Target, a PIG-L family deacetylase from Vibrionaceae: MLFKFILPIMLSLGAQNATADIYNLEGKENLIIISPHQDDALLTFGGYLQFLKNAGKLDSVRTEINVMIGLSNYSTNWHNVISEHRIMHIAQNRYSEDLTGLSELLGGWDKFRYKIQGLWDAPLRGYEGGVTAGGGSSGTFKDFRLEEIAEFNHAVEIIKPMLINDKSFVLVPIANGNHIDHFIMKEAVIKAAYALGDKAQATIIFGQDQPYTGANPSDENNEINALIKRLPPNSITKNYVSLAKDSNGETSKLRIYKKDYFTQYDEGYLTPLENNIEEILYIWKPETYKFVQSHADCRDDQIFCQLAQ

Starting design, a 64-residue minibinder: RFKLLDVTVYVYKEGDNSYIIFLTKFKDKNGETHYYLGVFLIDDDGRLRPVDPSDVDIDIDDLR

Predicted starting complex, target first:
Amino acid sequence: MLFKFILPIMLSLGAQNATADIYNLEGKENLIIISPHQDDALLTFGGYLQFLKNAGKLDSVRTEINVMIGLSNYSTNWHNVISEHRIMHIAQNRYSEDLTGLSELLGGWDKFRYKIQGLWDAPLRGYEGGVTAGGGSSGTFKDFRLEEIAEFNHAVEIIKPMLINDKSFVLVPIANGNHIDHFIMKEAVIKAAYALGDKAQATIIFGQDQPYTGANPSDENNEINALIKRLPPNSITKNYVSLAKDSNGETSKLRIYKKDYFTQYDEGYLTPLENNIEEILYIWKPETYKFVQSHADCRDDQIFCQLAQ
Amino acid sequence: RFKLLDVTVYVYKEGDNSYIIFLTKFKDKNGETHYYLGVFLIDDDGRLRPVDPSDVDIDIDDLR
């Protein structure tokens, strides 16, 4: 027998790539967060980021926030003006709030990179009710505009380079709460991973969108269960991060949201965020990216849910 | 519709004041490139407050 040591190595290598260590960041050099809007890195992953900071783990990685929706006219108190000047003004105010909040969360301006991509917020793409993505779950694209196809494809191309490096974690919200922008980003990640196949070597991690998950706890598993049905058994592992409250009874996520996110302040967010004392992280095993299937309910005219060209 | 090309962020100090500056580069519907400058004072509470760009000594050409 040539190499007794070869047989154990072959079996071990296959198994050992199946579970990433998100608590220690072992073997990782990059932590990349895909933030649909200029608040979603805090709202979805703020507890996990605070955990890593307090554990002293962030010094070993490059933390990068990718804000995909770089252009918005939305403010909670003011959102009925559509002009180039107003869009640039609102977007820059949202950048300033997010930079301030993330700097406080992570312990300084030098603790992360902040990248702004050129996608448009849902209200600028013709969705009714400002930030409202429209009705129902993942099937709400029935009246989408032709530009949605172009926006989705653009998101896919921005995401692909993030998925190449096996020393990267890539974090994205799972799209709980039916926000069209969150759904587009989540599906763009899935499409990019499928299209890259064996070249997609980064570990993809899904988080639960806030405040939407906290506002609708009975729906918290809808999007992740839909994804699990598209994958081989044991493709996804579920992990938890507990969020400590301070002496005022607030998580860092809630406190920073209230303090720094002025244009996005909504009293309706407070109770869901107060109750958000645990974050759930779903690790998608890279060896199963190429096996993901299209949505079971995908119609021929809904290219977002179709993986094959 | 117009296209976002780039957003550059600067930290700028003038006297006792510190500022965050955004330089947004975009292409309009006609394909012409424009810049939009945003200046934010970092106040004593650590909040960012927008200020008029003319109130600081900034030249867009010095930023890029």

The binder lays its strands across a helical stretch of the target, where nonpolar M88, Y95 and L99 flank polar Q92. Its N-terminal loop reaches target W120 and E151. All structures and binding effects here are computed rather than measured. Each round makes replacements in the template, the best design so far.

## Round 1: D28N

Binder D28, on strand 2, grazes target E84. True or false: would D28N favor binding?

Prediction: True. N28 still only grazes E84, but removing a negative charge beside glutamate probably eases repulsion. Binder R47 and L48 also gain contact with target T100. D28N enters the template.

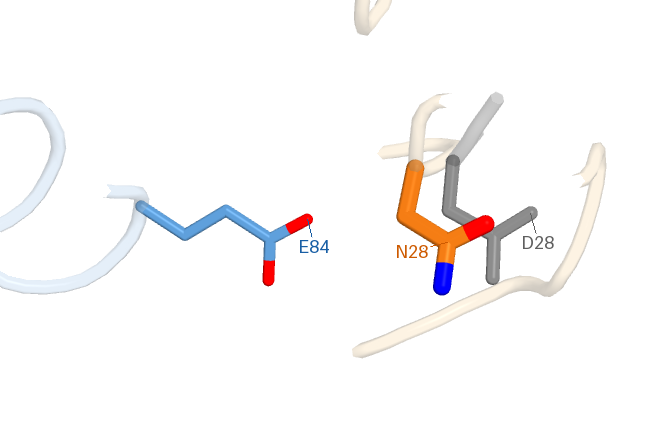
D28N beside target E84, with the old side chain gray, the new one orange and the target blue. In every panel, a dashed line is a polar contact in that particular model; the discussion ignores those that don't recur across predictions.

## Round 2: F2I

Binder loop residue F2 rests against target L71, I87, M88 and W120, with a backbone hydrogen bond to W120. Would you expect F2I to loosen the binder's hold?

Prediction: No, it tightens it. I2 keeps the backbone bond and now leans on target E84. Binder I20 leaves target W109, and binder R47 loses polar links to target K259 and D260, so the contacts do not explain the gain. F2I is kept.

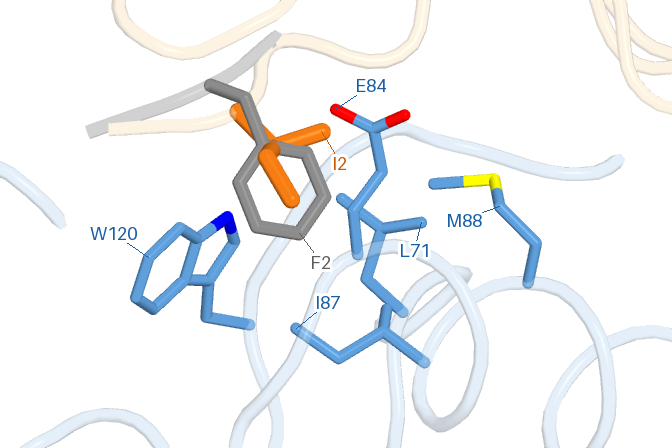
F2I among target L71, E84, I87, M88 and W120.

## Round 3: N30K

Binder N30 lies in a loop without lasting target contact. Does N30K favor or disfavor binding?

Prediction: It does neither. K30 also finds no partner, which probably makes its charge unimportant. The template stands.

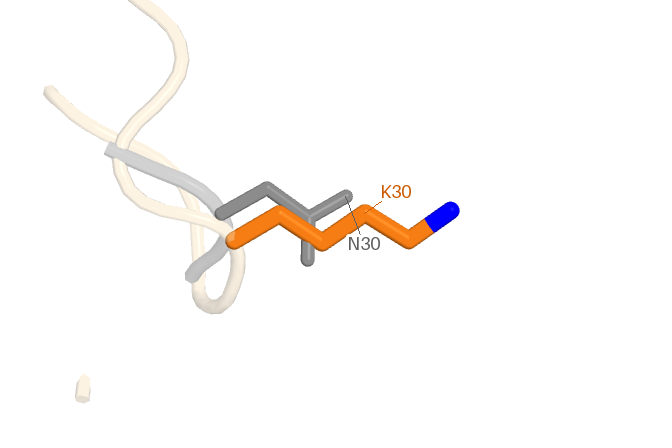
N30K, with no target residue near enough to draw.

## Round 4: P50D

Binder P50, on strand 4, brushes target N93. In your view, is P50D a gain or a loss for binding?

Prediction: Seemingly a wash. D50 hydrogen-bonds to target H89 and N93, but these bonds may only repay the cost of shedding water. P50 stays.

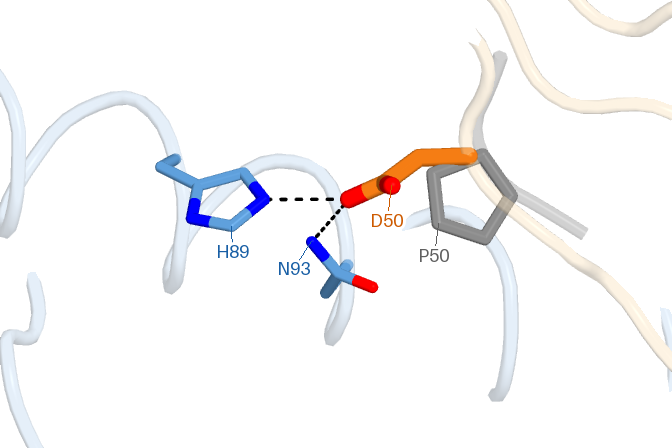
P50D beside target H89 and N93.

## Round 5: F22L, F40Y, L48A

Binder F22, on strand 2, lies against target Q92, Y95, S96 and L99. Binder F40, on strand 3, meets target Q92, N93 and S96, and binder L48, on strand 4, also meets S96. True or false: would F22L, F40Y and L48A together favor binding?

Prediction: True. L22 gives up target S96 and L99, Y40 adds a hydrogen bond to the target's N93 backbone, and A48 retains S96. Binder V11 and I20 now reach target W109, and I20 also reaches L99. Smaller side chains may let the sheet settle closer, though no replacement can be credited alone. All three enter the template.

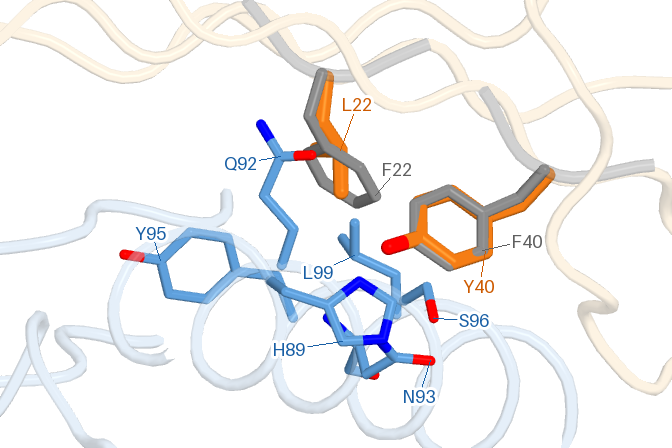
F22L and F40Y near target Q92, N93, Y95, S96 and L99.

## Round 6: P50D

In the new template, binder P50 still skims target N93. Would you expect P50D to loosen the hold here?

Prediction: No, the hold is about unchanged. D50 hydrogen-bonds to target H89, perhaps again an even trade for bonds to water. The template keeps proline.

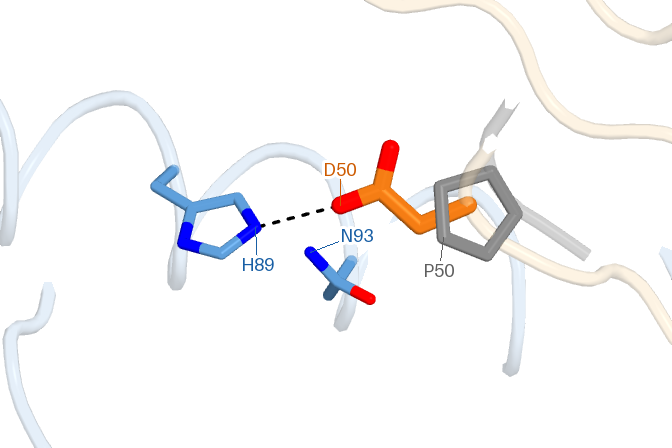
P50D near target H89 and N93.

## Round 7: V9T

Binder V9, on strand 1, sits against target L99. Does V9T favor or disfavor binding?

Prediction: Neither. The similarly shaped but more polar T9 only grazes L99, while binder I20 gains contact with target S96, possibly compensating. V9 stays.

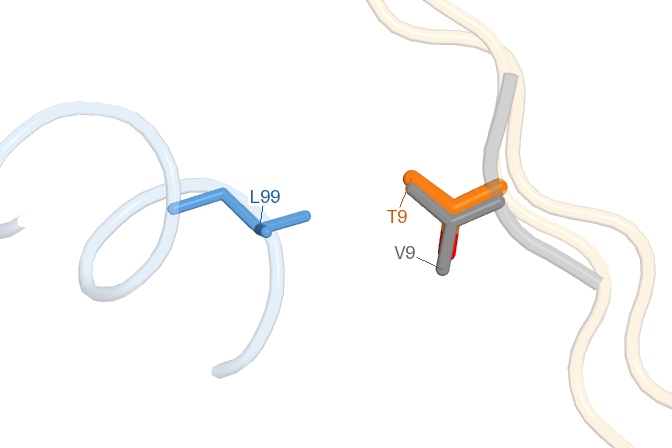
V9T beside target L99.

## Round 8: N28Q

Binder N28, on strand 2, lightly touches target E84. Would you call N28Q a gain or a loss for binding?

Prediction: Seemingly a large loss. The longer Q28 presses against E84 and hydrogen-bonds to it, and binder I2 and L4 gain contacts. However, binder V9 and I20 lose target L99, and binder T24 loses target M88. Accommodating the extra length may disturb nonpolar packing across the sheet. N28 stays.

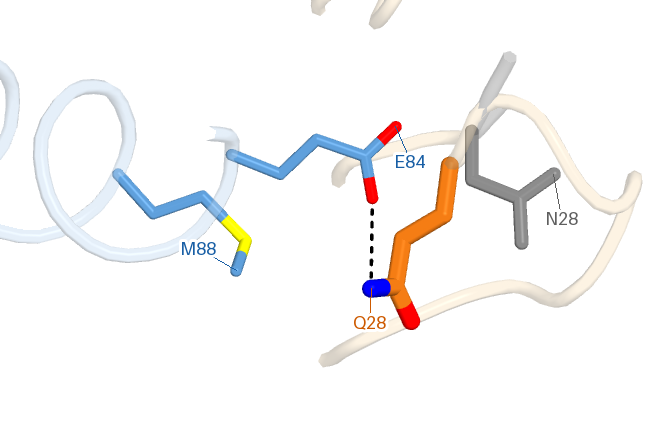
N28Q near target E84 and M88.

## Round 9: R1G, P50D, P53F

Binder R1 rests on target W120 and forms a salt bridge with target E151. Binder P50 brushes target N93, while binder loop residue P53 has no stable contact. True or false: would R1G, P50D and P53F together favor binding?

Prediction: False; they would disfavor it. G1 loses the salt bridge and scarcely reaches W120, D50 grazes target H89 and N93, and F53 finds no partner. Since P50D alone changes little, losing arginine is the likeliest cause, though it is not tested separately. The template stands.

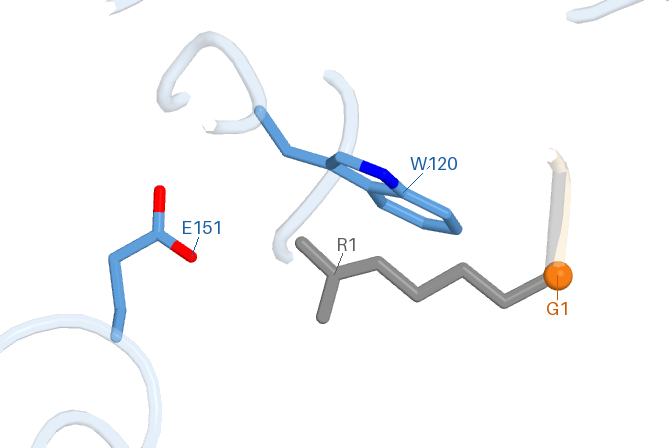
R1G beside target W120 and E151.

## Round 10: V9I, N17K, P53F

Binder V9 contacts target L99, while binder N17, on strand 2, and P53 lack lasting contacts. Would you expect V9I, N17K and P53F to loosen the hold?

Prediction: No, it stays much the same. I9 keeps L99 and adds target Y114, and binder I20 gains target S96. K17 and F53 remain unengaged. Position 9 seems to tolerate modest changes. None of these is kept.

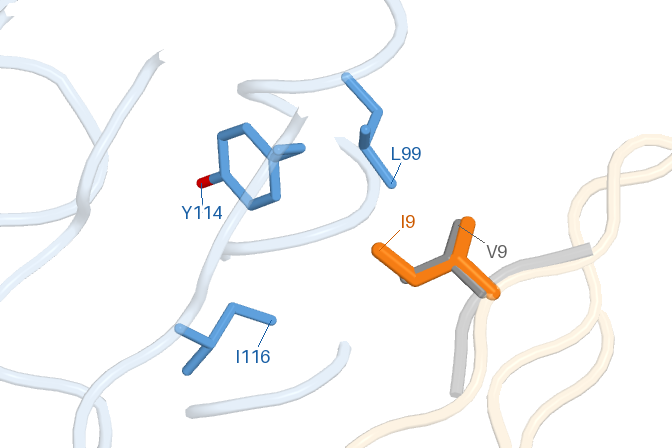
V9I among target L99, Y114 and I116.

## Round 11: D45M

Binder loop residue D45 makes a backbone hydrogen bond to target K259. Does D45M favor or disfavor binding?

Prediction: It does neither. M45 preserves the bond, probably because a backbone contact depends little on the side chain. D45 stays.

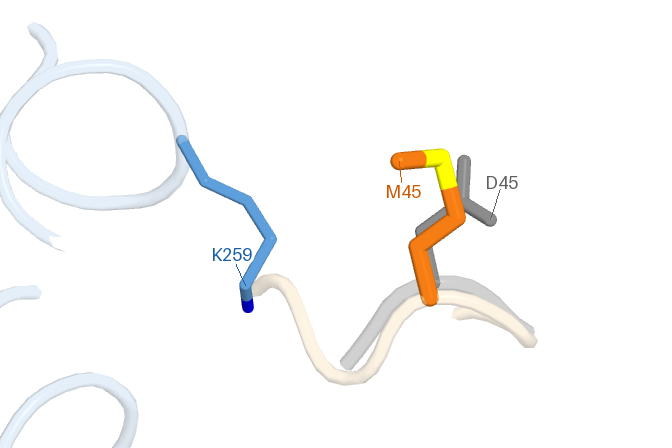
D45M beside target K259.

## Round 12: T24S, Y36G, Y40E

Binder T24, on strand 2, touches target M88 and hydrogen-bonds to target Q92. On strand 3, binder Y36 covers target H85, M88, H89 and Q92, and binder Y40 covers target Q92, N93 and S96. Is combining T24S, Y36G and Y40E a gain or a loss for binding?

Prediction: Seemingly a heavy loss. The binder shifts on the target. S24 keeps its bond but loses M88, G36 only skims Q92, and E40 instead meets target L99 and hydrogen-bonds to target T100. Binder L22 and G38 also lose contacts with Q92. Stripping the aromatic rings probably removes support along the helix, but the individual effects cannot be separated. The template stands.

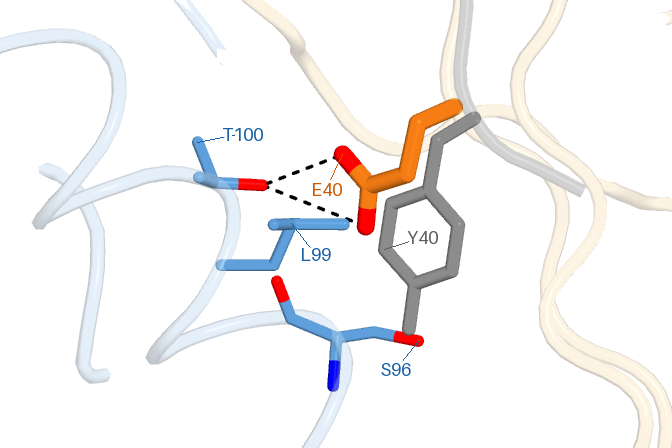
Y40E near target S96, L99 and T100, with the old binder laid onto the new pose.

## Round 13: R47G

Binder R47, on strand 4, lies against target K259. True or false: would R47G favor binding?

Prediction: False; it would strongly disfavor it. G47 trades that contact for a backbone hydrogen bond to target D260, and binder I20 loses target L99. Glycine may make the strand too flexible, and removing a positive charge near D260 may add to the cost. R47 stays.

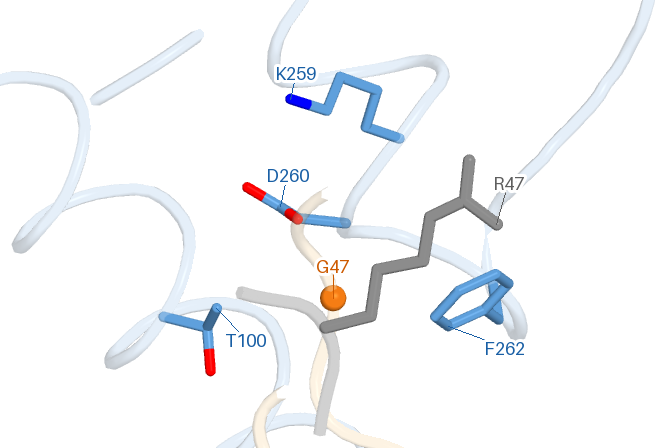
R47G among target T100, K259, D260 and F262.

## Round 14: I2W, L23Q, I42Y

Binder I2 touches target E84 and has a backbone bond to target W120. Binder L23, on strand 2, grazes target Q92, and binder I42, on strand 3, rests on target W109. Would you expect I2W, L23Q and I42Y to loosen the hold?

Prediction: Yes, greatly. W2 keeps the backbone bond and spreads over target I82, S83, I87 and W120. Y42 adds target T100, and Q23 has no lasting contact. Despite other new contacts, binder L22 loses its backbone bond to Q92, and binder Y36 loses target H85 and H89. The bulkier rings may pry the sheet off the helix, though no single replacement can be blamed. None is kept.

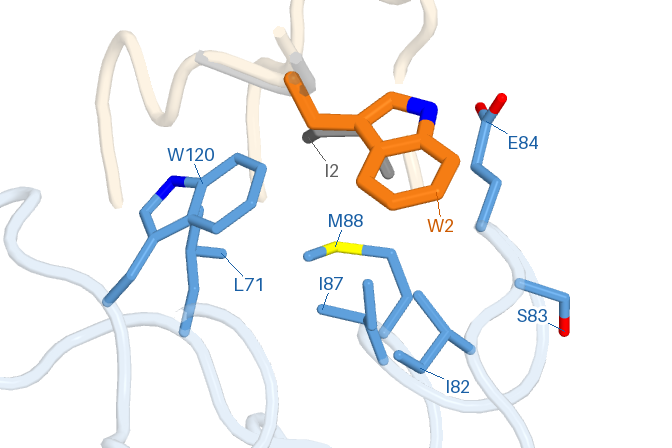
I2W near target I82, S83, E84, I87 and W120.

## What does this target want from a binder?

The best design comes from round 5. It carries F2I, F22L, D28N, F40Y and L48A, and is predicted to bind far better than the start.

Final sequence: RIKLLDVTVYVYKEGDNSYIILLTKFKNKNGETHYYLGVYLIDDDGRARPVDPSDVDIDIDDLR

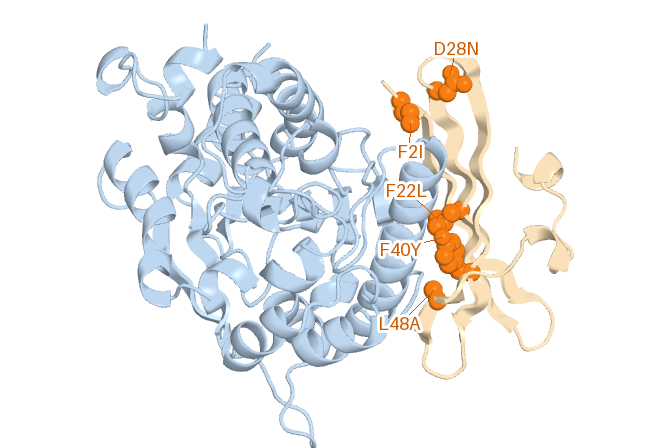
The final complex, with the target pale blue, the binder pale orange and the changed side chains as orange spheres.

The predictions favor a sheet fitted around target Q92, which hydrogen-bonds with binder T24 and through backbone links with binder L22, Y36 and G38. They favor tyrosines at binder positions 36 and 40 along the helix, in combination with the compact L22 and A48. Aliphatic side chains at binder positions 11, 20 and 42 cover the patch formed by target L99 and W109.

At the binder's edges, the predictions favor arginine at 47 and probably at 1, isoleucine over phenylalanine at 2, and short, neutral asparagine at 28. Binder positions 9, 17, 30, 45, 50 and 53 tolerate the replacements tried, without predicted benefit.

They disfavor aspartate or glutamine at 28, glycine at 47, and combinations that strip the central tyrosines or add bulk at 2 and 42. An extra hydrogen bond alone is a poor guide to predicted binding, especially when packing elsewhere is lost.